# Refining a minibinder against a polyketide cyclase

The target is a polyketide cyclase from Gammaproteobacteria, or possibly one domain of it: MITISLTKSINASADDVHSALLEHDQLGRFFNGSFSVKQPAKCTSGVGLIREITMRGEKFCEEVIAVTQRCIHYRIIGNKPLKNHYGSIHVIDSSDGCKINYLITCQALWWQPSFIVKKIINQDISHGLTKLAEHFNGRSINSSRD

The starting binder is a 72-residue, three-helix design: SDYLLKELLKKFKKGVRFFRNMFKEFVKDNGGGDEDDEELEKDLFDYLAALGNAKSEEEMKQIVEDFVAKYQ

Predicted starting complex, target first:
């Protein structure tokens, strides 16, 4: 079992950050890959949405399995680059904006060294959280100022 | 049976190629500063290349066993 737990402080409201993370087809602004919505949610909660991630010419899908006001839970489905993947994003109010708690659990495939899989995922998510924080801190993007 | 094994090998090689590309990007972003890390990185690239070129399930298993024997 691989477990990755990351935190990031962001100088923006929890609502704004949570809303940005629900823009599923635009997650490529922050995270590695190109994101598209393959199947929209069947209900207003957002649950059941399937997004397709394209990385290096390969594709896999993620299903949104729970959405609350401040949480997003998802998993990889279909043709899987990892086994038993689960992802959880919690956005928590803080005195200076918000804090993200990002949890991923999974298992490496039998031929993958688990410690390398852990390092790769940790770096990808850490980098994505840095880009998310920069988006709201105004370091990377000037066009979103209203 | 041989057709099914051949298709499984193709899917396996695509998965190995994907992981190798992810690892390559990881190494580029972190840079090799430690000589021990550089040896492991080289061994991992060689391992993944060998897996991608494997012609049979038996060859794949042998490549994995040899790598595990070196690094546990």
């Amino acid at each position: 079992m691989i477990t990755i737990s990351l935190t990031k402080s962001i100088n923006a409201s929890a609502d704004d950050v949570h809303s940005a993370l629900l823009e599923h087809d635009q997650l490529g602004r922050f995270f590695n890959g190109s994101f598209s919505v393959k199947q929209p949610a069947k209900c207003t909660s957002g649950v059941g949405l399937i997004r397709e991630i394209t990385m290096r010419g390969e594709k896999f899908c993620e299903e949104v399995i729970a959405v609350t006001q401040r949480c997003i839970h998802y998993r990889i489905i279909g043709n899987k680059p990892l086994k038993n993947h689960y992802g959880s994003i919690h956005v928590i109010d803080s005195s200076d904006g918000c804090k993200i708690n990002y949890l991923i659990t999974c298992q490496a495939l039998w031929w993958q060294p688990s410690f390398i899989v852990k390092k790769i995922i940790n770096q990808d998510i850490s980098h994505g959280l840095t880009k998310l924080a920069e988006h709201f801190n105004g370091r990377s993007i000037n066009s979103s100022r209203d | 049976s041989d057709y099914l094994l051949k298709e499984l090998l193709k899917k396996f090689k695509k998965g190995v190629r994907f992981f190798r590309n992810m690892f390559k990007e990881f190494v580029k972003d972190n840079g090799g500063g430690d000589e021990d890390d550089e040896e492991l990185e080289k061994d991992l690239f060689d391992y993944l290349a060998a897996l991608g070129n494997a012609k049979s399930e038996e060859e794949m298993k042998q490549i994995v066993e040899d790598f595990v024997a070196k690094y546990q």

The site is largely hydrophobic. A target loop presents Trp110, Trp111, Gln112 and Pro113, then leads into a helix bearing Phe115, Ile116, Lys119, Ile120, Gln123 and Asp124. Alongside lie the target's Met55, Arg56, Glu58 and Pro81. The binder's first helix runs across this surface, while its second and third meet the tryptophan loop and the start of the target helix.

All structures and binding effects here come from computation, and none has been measured. Each mutant is built on, and compared with, the best design so far, called the working design.

## Around the tryptophan loop

The predicted effect of F12I, N30H and F67L on binding, judged against the starting design, is neutral. The binder's Phe12 rests on the target's Trp110 and Trp111, whereas isoleucine reaches only Trp111, and the binder's Lys61 moves against Trp110. His30 gives up the hydrogen bond from Asn30 to the target's Gln123, and Leu67 loses the contact of Phe67 with the target's Pro113. These contacts seem dispensable in this combination. The starting design remains the working design.

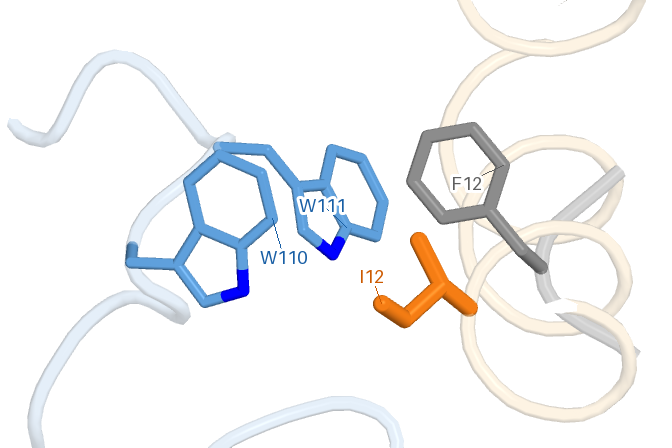
F12I beside the target's Trp110 and Trp111, with the old side chain in gray, the new one in orange and target residues in blue. Here and below, any dashes link polar atoms that lie close in one sampled model; the discussion ignores those that don't recur across predictions.

With Y47F and F67M, the binder is predicted to bind far less tightly. Tyr47 hydrogen-bonds to the backbone of the target's Trp111, but phenylalanine lacks the hydroxyl and only grazes that residue. Met67 loses the target's Pro113. Since Leu67 sheds the same contact in a neutral mutant, the missing hydroxyl is the likelier cause, though it is not tested alone. Neither substitution is kept.

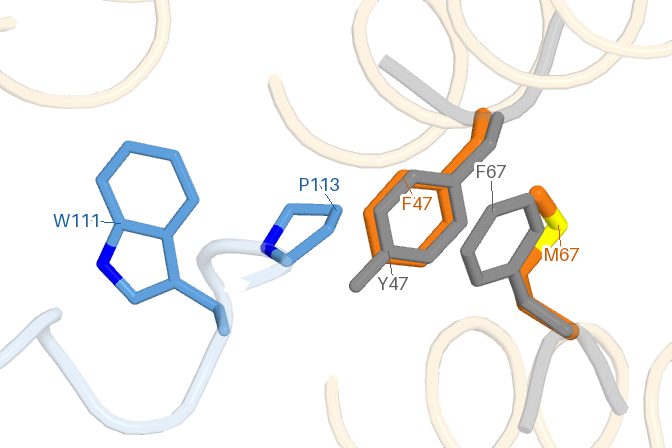
Y47F and F67M with the target's Trp111 and Pro113.

## Along the binder's first helix

The F18L, E25Q mutant is set against the working design, and its computed binding is inferior. Phe18 covers the target's Met55, Glu58 and Pro81, while leucine merely brushes Glu58. Gln25 still leans on the target's Arg56 but cannot form the salt bridge that Glu25 makes, and the binder's Asp29 pairs with that arginine instead. The binder's Arg17 also loses its salt bridge to Glu58, and its Phe19 and Phe23 leave the target's Ile120, suggesting that the helix sits differently. The pair is dropped.

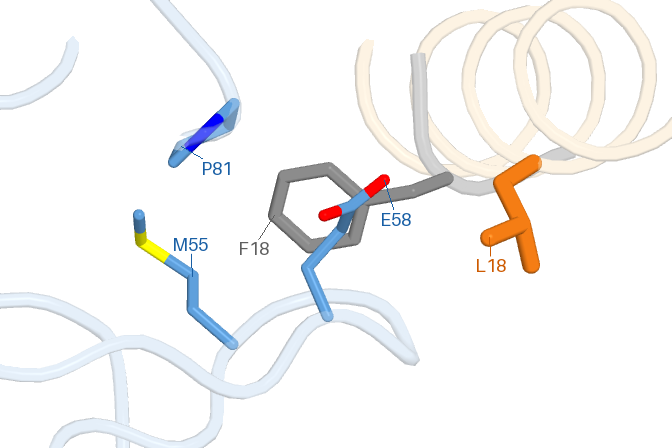
F18L with the target's Met55, Glu58 and Pro81.

Under F19I, L51W and V64E, predicted affinity goes down sharply, and the complex cannot be modelled reliably. In the working design, Phe19 nestles among the target's Trp111, Gln112, Pro113, Ile116, Val117 and Ile120. The binder's Leu51 touches Trp111 and its Val64 touches Trp110. Removing a central ring, adding bulk or putting a charge against a tryptophan could each do harm. None is retained.

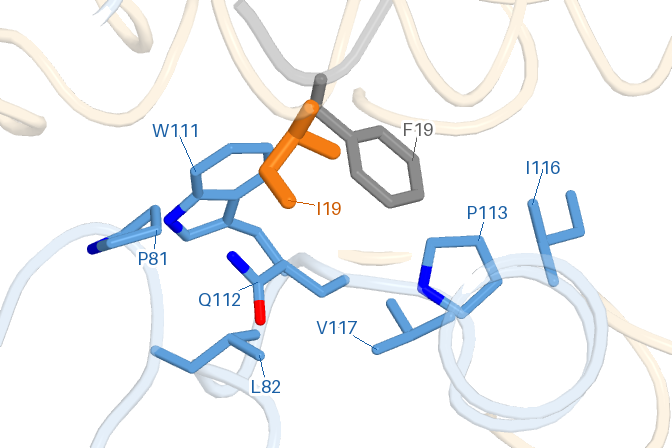
F19I among target residues including Trp111, Gln112, Pro113, Ile116 and Val117.

M22L and L40T yield a binder predicted to be equivalent to the working design. Leu22 keeps the contact of Met22 with the target's Ile120 but loses the one with its Met55. The smaller Thr40 no longer reaches the target's Phe115 as Leu40 does. Neither lost contact appears essential here, and the working design is unchanged.

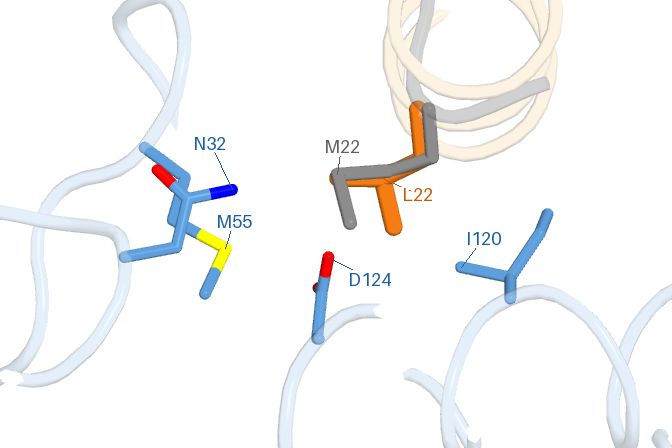
M22L with the target's Asn32, Met55, Ile120 and Asp124.

The modelled effect of V16I and N30D is a reduction in binding. Isoleucine lies against the target's Trp111 just as valine does, while Asp30 loses the hydrogen bond to the target's Gln123. His30 loses that bond in a neutral mutant, so the cost may instead come from a new negative charge near the target's Asp124, or from the bulkier branched residue at position 16. New contacts from the binder's Leu40 to the target's Ile116, and from its Tyr47 to the target's Pro113, do not compensate. Both substitutions are discarded.

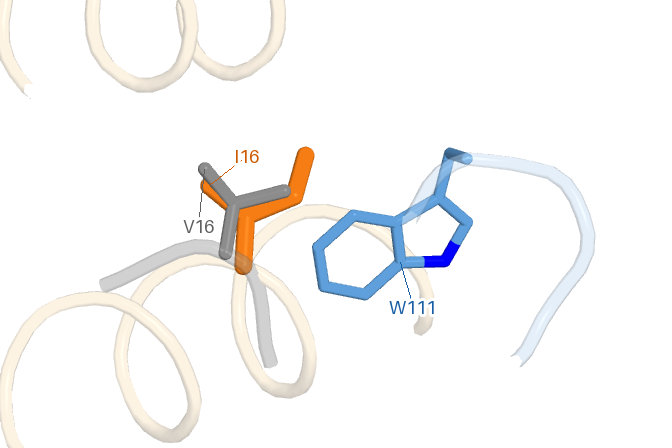
V16I beside the target's Trp111.

## The side facing Arg56

With K11E and M22S, the binder appears in the model to bind more tightly. Neither lysine nor glutamate at position 11 holds a steady target contact in this comparison. Ser22 gives up methionine's contact with the target's Met55, keeps Ile120, and both touches and hydrogen-bonds to Arg56. The binder's Phe18 now meets that arginine too, and its Asn21 bonds to the arginine's backbone. A small polar residue plausibly makes room for Arg56 and offers it a partner, which leucine cannot, although the charge reversal may also contribute. This mutant becomes the working design.

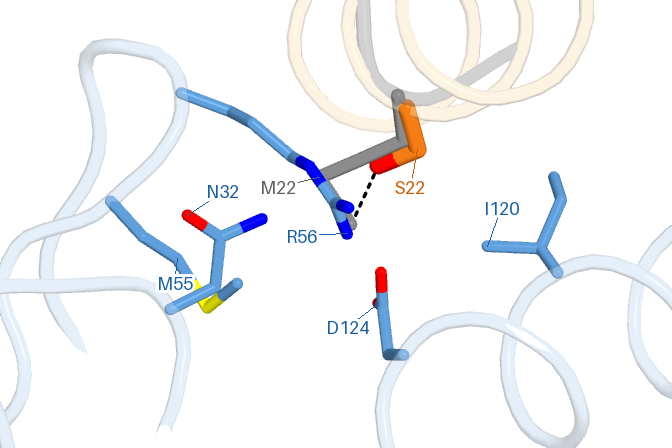
M22S with the target's Asn32, Met55, Arg56, Ile120 and Asp124.

When the V16M, E25S mutant is compared with that design, its predicted binding is superior. Met16 preserves the contact with the target's Trp111. Glu25 forms a salt bridge with the target's Arg56 and a hydrogen bond with its Asn32, but also sits near its negatively charged Asp124. Ser25 hydrogen-bonds to Arg56 without that repulsion. Gln25 is also neutral yet belongs to a weaker mutant, so small size or the accompanying substitutions may matter as well.

Elsewhere, the binder's Phe12 gains contact with the target's Trp110 and its Asp37 pairs with the target's Lys119, while the hydrogen bonds from its Asn21 and Asn30 lapse. Both substitutions are carried forward.

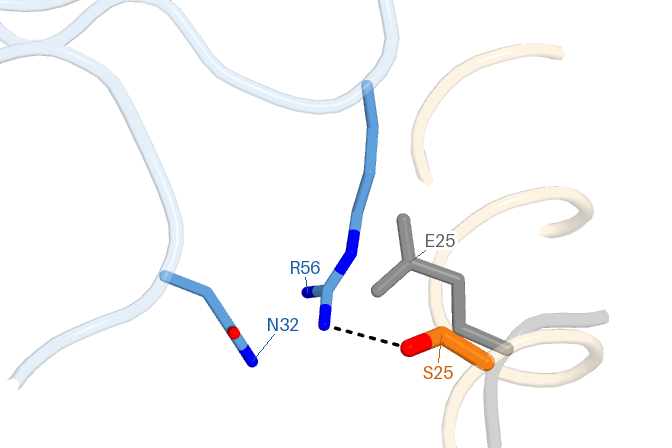
E25S with the target's Asn32 and Arg56.

Under L5F, N21R and D34N, computed affinity goes up. Positions 5 and 34 have no lasting target contact before or after. Asn21 simply rests against the target's Arg56, whereas Arg21 also hydrogen-bonds to its backbone, perhaps helped by a longer reach. The binder's Glu11 trades a salt bridge with the target's Lys80 for a hydrogen bond to Trp110. Meanwhile the binder's Met16 leaves the target's Trp111, and its Arg17 parts from the target's Glu58. With gains and losses so mixed, no single substitution can take the credit, and all three join the working design.

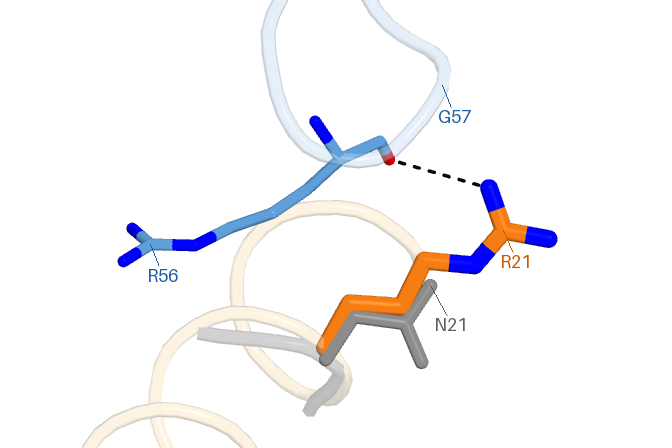
N21R with the target's Arg56 and Gly57.

## Over the target helix

F19P and D29M yield a binder predicted to be much looser, with no trustworthy bound arrangement. Proline removes the ring lying between the target's tryptophan loop and its Ile116 and Ile120, and is likely to distort the binder's helix as well. Met29 removes a charge near the target's Asp124, but replaces a residue that touches the target's Gln123 and shares a backbone hydrogen bond with it. The working design stands.

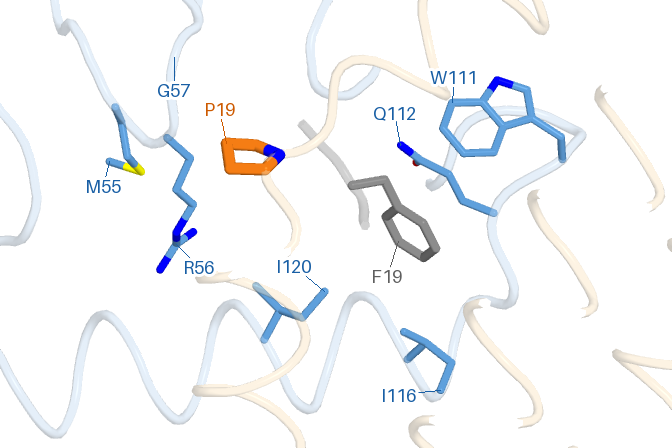
F19P, with the mutant laid onto the earlier design's pose, near target residues including Arg56, Trp111, Ile116 and Ile120.

The predicted effect of F19H, S25Y and F26W is a large reduction in binding, and the binder's placement is again uncertain. Histidine puts a polar ring in the hydrophobic seat of Phe19. Tyrosine adds bulk where Ser25 bonds to the target's Arg56, and tryptophan enlarges the ring that lies on the target's Lys119, Ile120 and Gln123. Any of these could spoil the fit, and none is adopted.

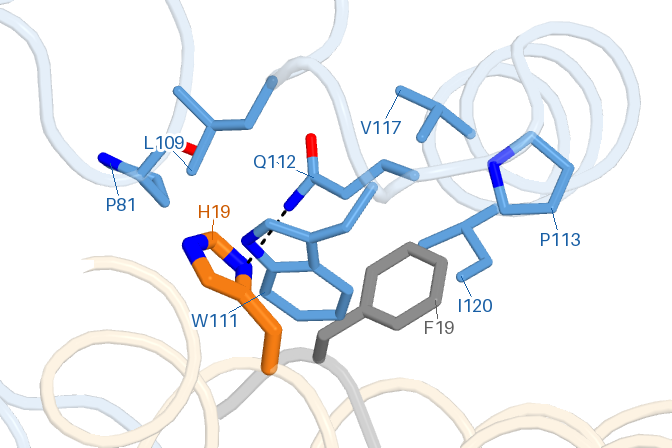
F19H among target residues including Trp111, Gln112, Pro113, Val117 and Ile120.

## The margins of the site

With F18L and N30Q, the binder is expected to bind about as tightly as before. This time Leu18 keeps the contacts of Phe18 with the target's Met55, Arg56, Glu58 and Pro81. The contrast with the earlier F18L mutant suggests that leucine's fit depends on its neighbors. Gln30 hydrogen-bonds to the target's Gln123, which Asn30 now hardly reaches, and the binder's Arg17 regains the target's Glu58, but its Phe26 leaves the target's Ile120. With no net gain, the pair is not kept.

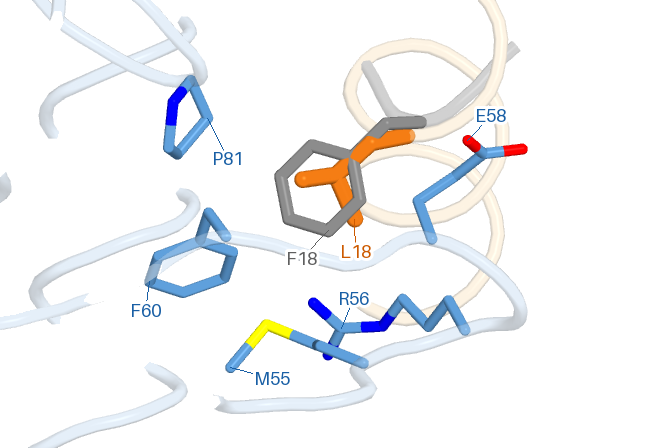
F18L with the target's Met55, Arg56, Glu58, Phe60 and Pro81.

The E7K, K14E, F45Y mutant is indistinguishable from the working design in predicted binding. Positions 7 and 45 stay clear of the target, and position 14 only skims the target's Lys80 with either charge. Opposite charges probably add little when they scarcely meet. The working design stays as it is.

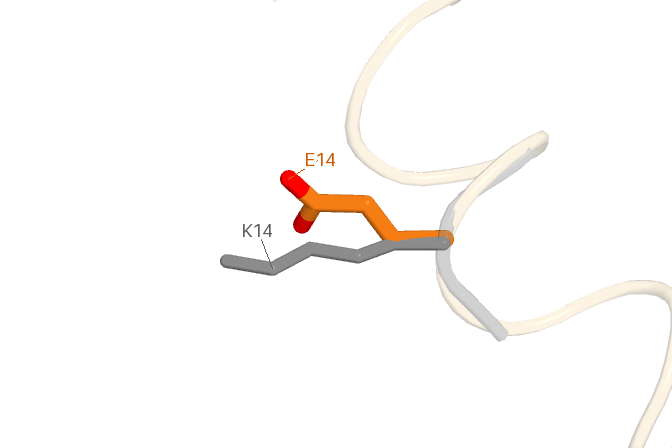
K14E, with no target residue close enough to be drawn.

## From Trp110 to Lys119

Under L8V and F67V, modelled affinity falls steeply. In the working design, Leu8 touches the target's Trp110, and Phe67 lies on its Pro113 and Phe115. Neither valine reaches the target, and the binder's Glu11 switches from Trp110 back to the target's Lys80. Both shortened side chains probably leave gaps, and valine is also a poorer helix former. The substitutions are set aside.

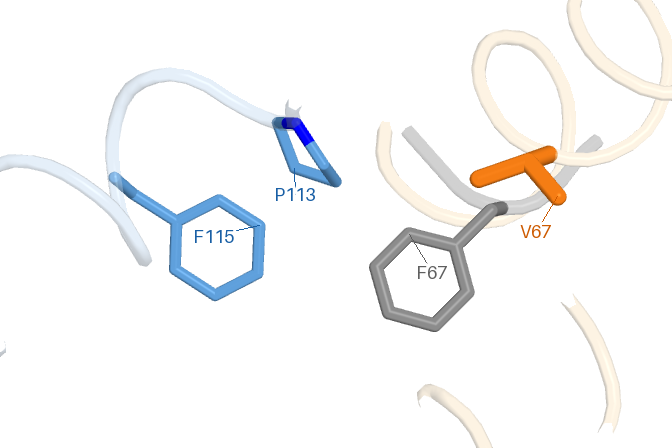
F67V with the target's Pro113 and Phe115.

F19I and F26Y yield a looser binder in the prediction. Ile19 keeps the target's Trp111 and Gln112 but loses Pro113, Ile116 and Ile120. Tyr26 holds the target's Lys119 and Gln123 but also loses Ile120. The binder's Leu8 and Glu11 come away from the target's Trp110, although its Met16 returns to Trp111. Isoleucine seems unable to span the space that phenylalanine fills, though Tyr26 may share the blame. Neither is carried forward.

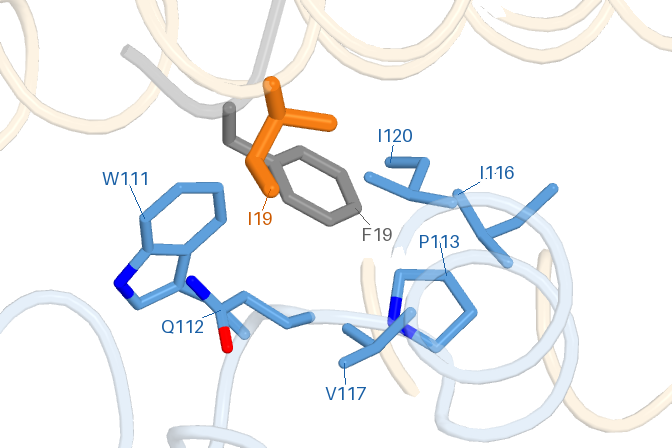
F19I with the target's Trp111, Gln112, Pro113, Ile116, Val117 and Ile120.

The computed effect of L8G, L40E and L48F is a large reduction in binding. Gly8 has no side chain to offer the target's Trp110, and Phe48 loses the contact of Leu48 with the target's Trp111. Glu40 keeps the target's Phe115 and forms a salt bridge with its Lys119, but gives up Ile116. The binder's Glu11 and Ser25 also lose their hydrogen bonds to the target. The new salt bridge apparently cannot offset these losses, and the mutant is dropped.

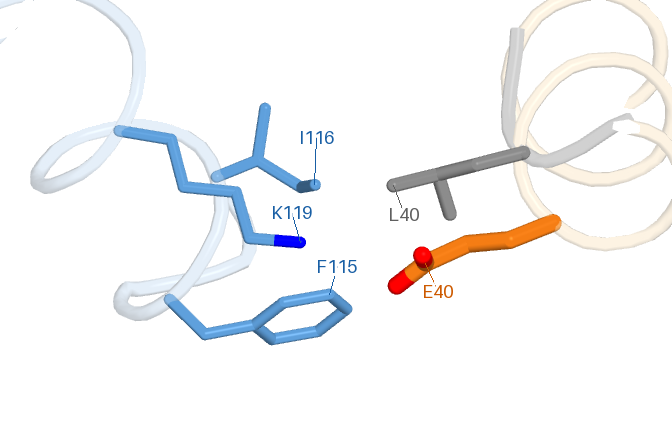
L40E with the target's Phe115, Ile116 and Lys119.

## What the target wants

The best design overall carries L5F, K11E, V16M, N21R, M22S, E25S and D34N. It has a confidently modelled interface and is predicted to bind far better than the starting design.

Its sequence is: SDYLFKELLKEFKKGMRFFRRSFKSFVKDNGGGNEDDEELEKDLFDYLAALGNAKSEEEMKQIVEDFVAKYQ

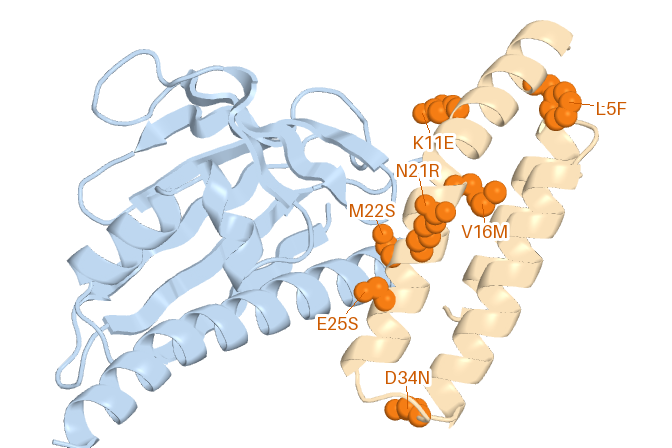
The final complex, with the target in pale blue, the binder in pale orange and side chains that differ from the start as orange spheres.

The predictions favor a hydrophobic center built on the binder's Phe19, with Phe23 and Phe26 along the target helix. Every mutant replacing Phe19 fares worse, though each carries other substitutions. Around the target's Trp110 to Phe115 stretch, they favor keeping the binder's Leu8 and Leu48, a large hydrophobic residue at 67, and Tyr47 with its hydroxyl bonded to the target backbone.

Toward the target's Arg56, the favored pattern is polar: small hydrogen-bonding serines at binder positions 22 and 25, and an arginine at 21 that reaches the backbone. Binder positions 12, 18 and 30 tolerate some variation, depending on their neighbors, and positions 7, 14 and 45 seem to matter little.

The predictions argue against shrinking the side chains at binder positions 8 and 19, putting proline or a polar ring at 19, and trading hydrophobic packing for a salt bridge at the edge. More tentatively, they discourage adding negative charge near the target's Asp124.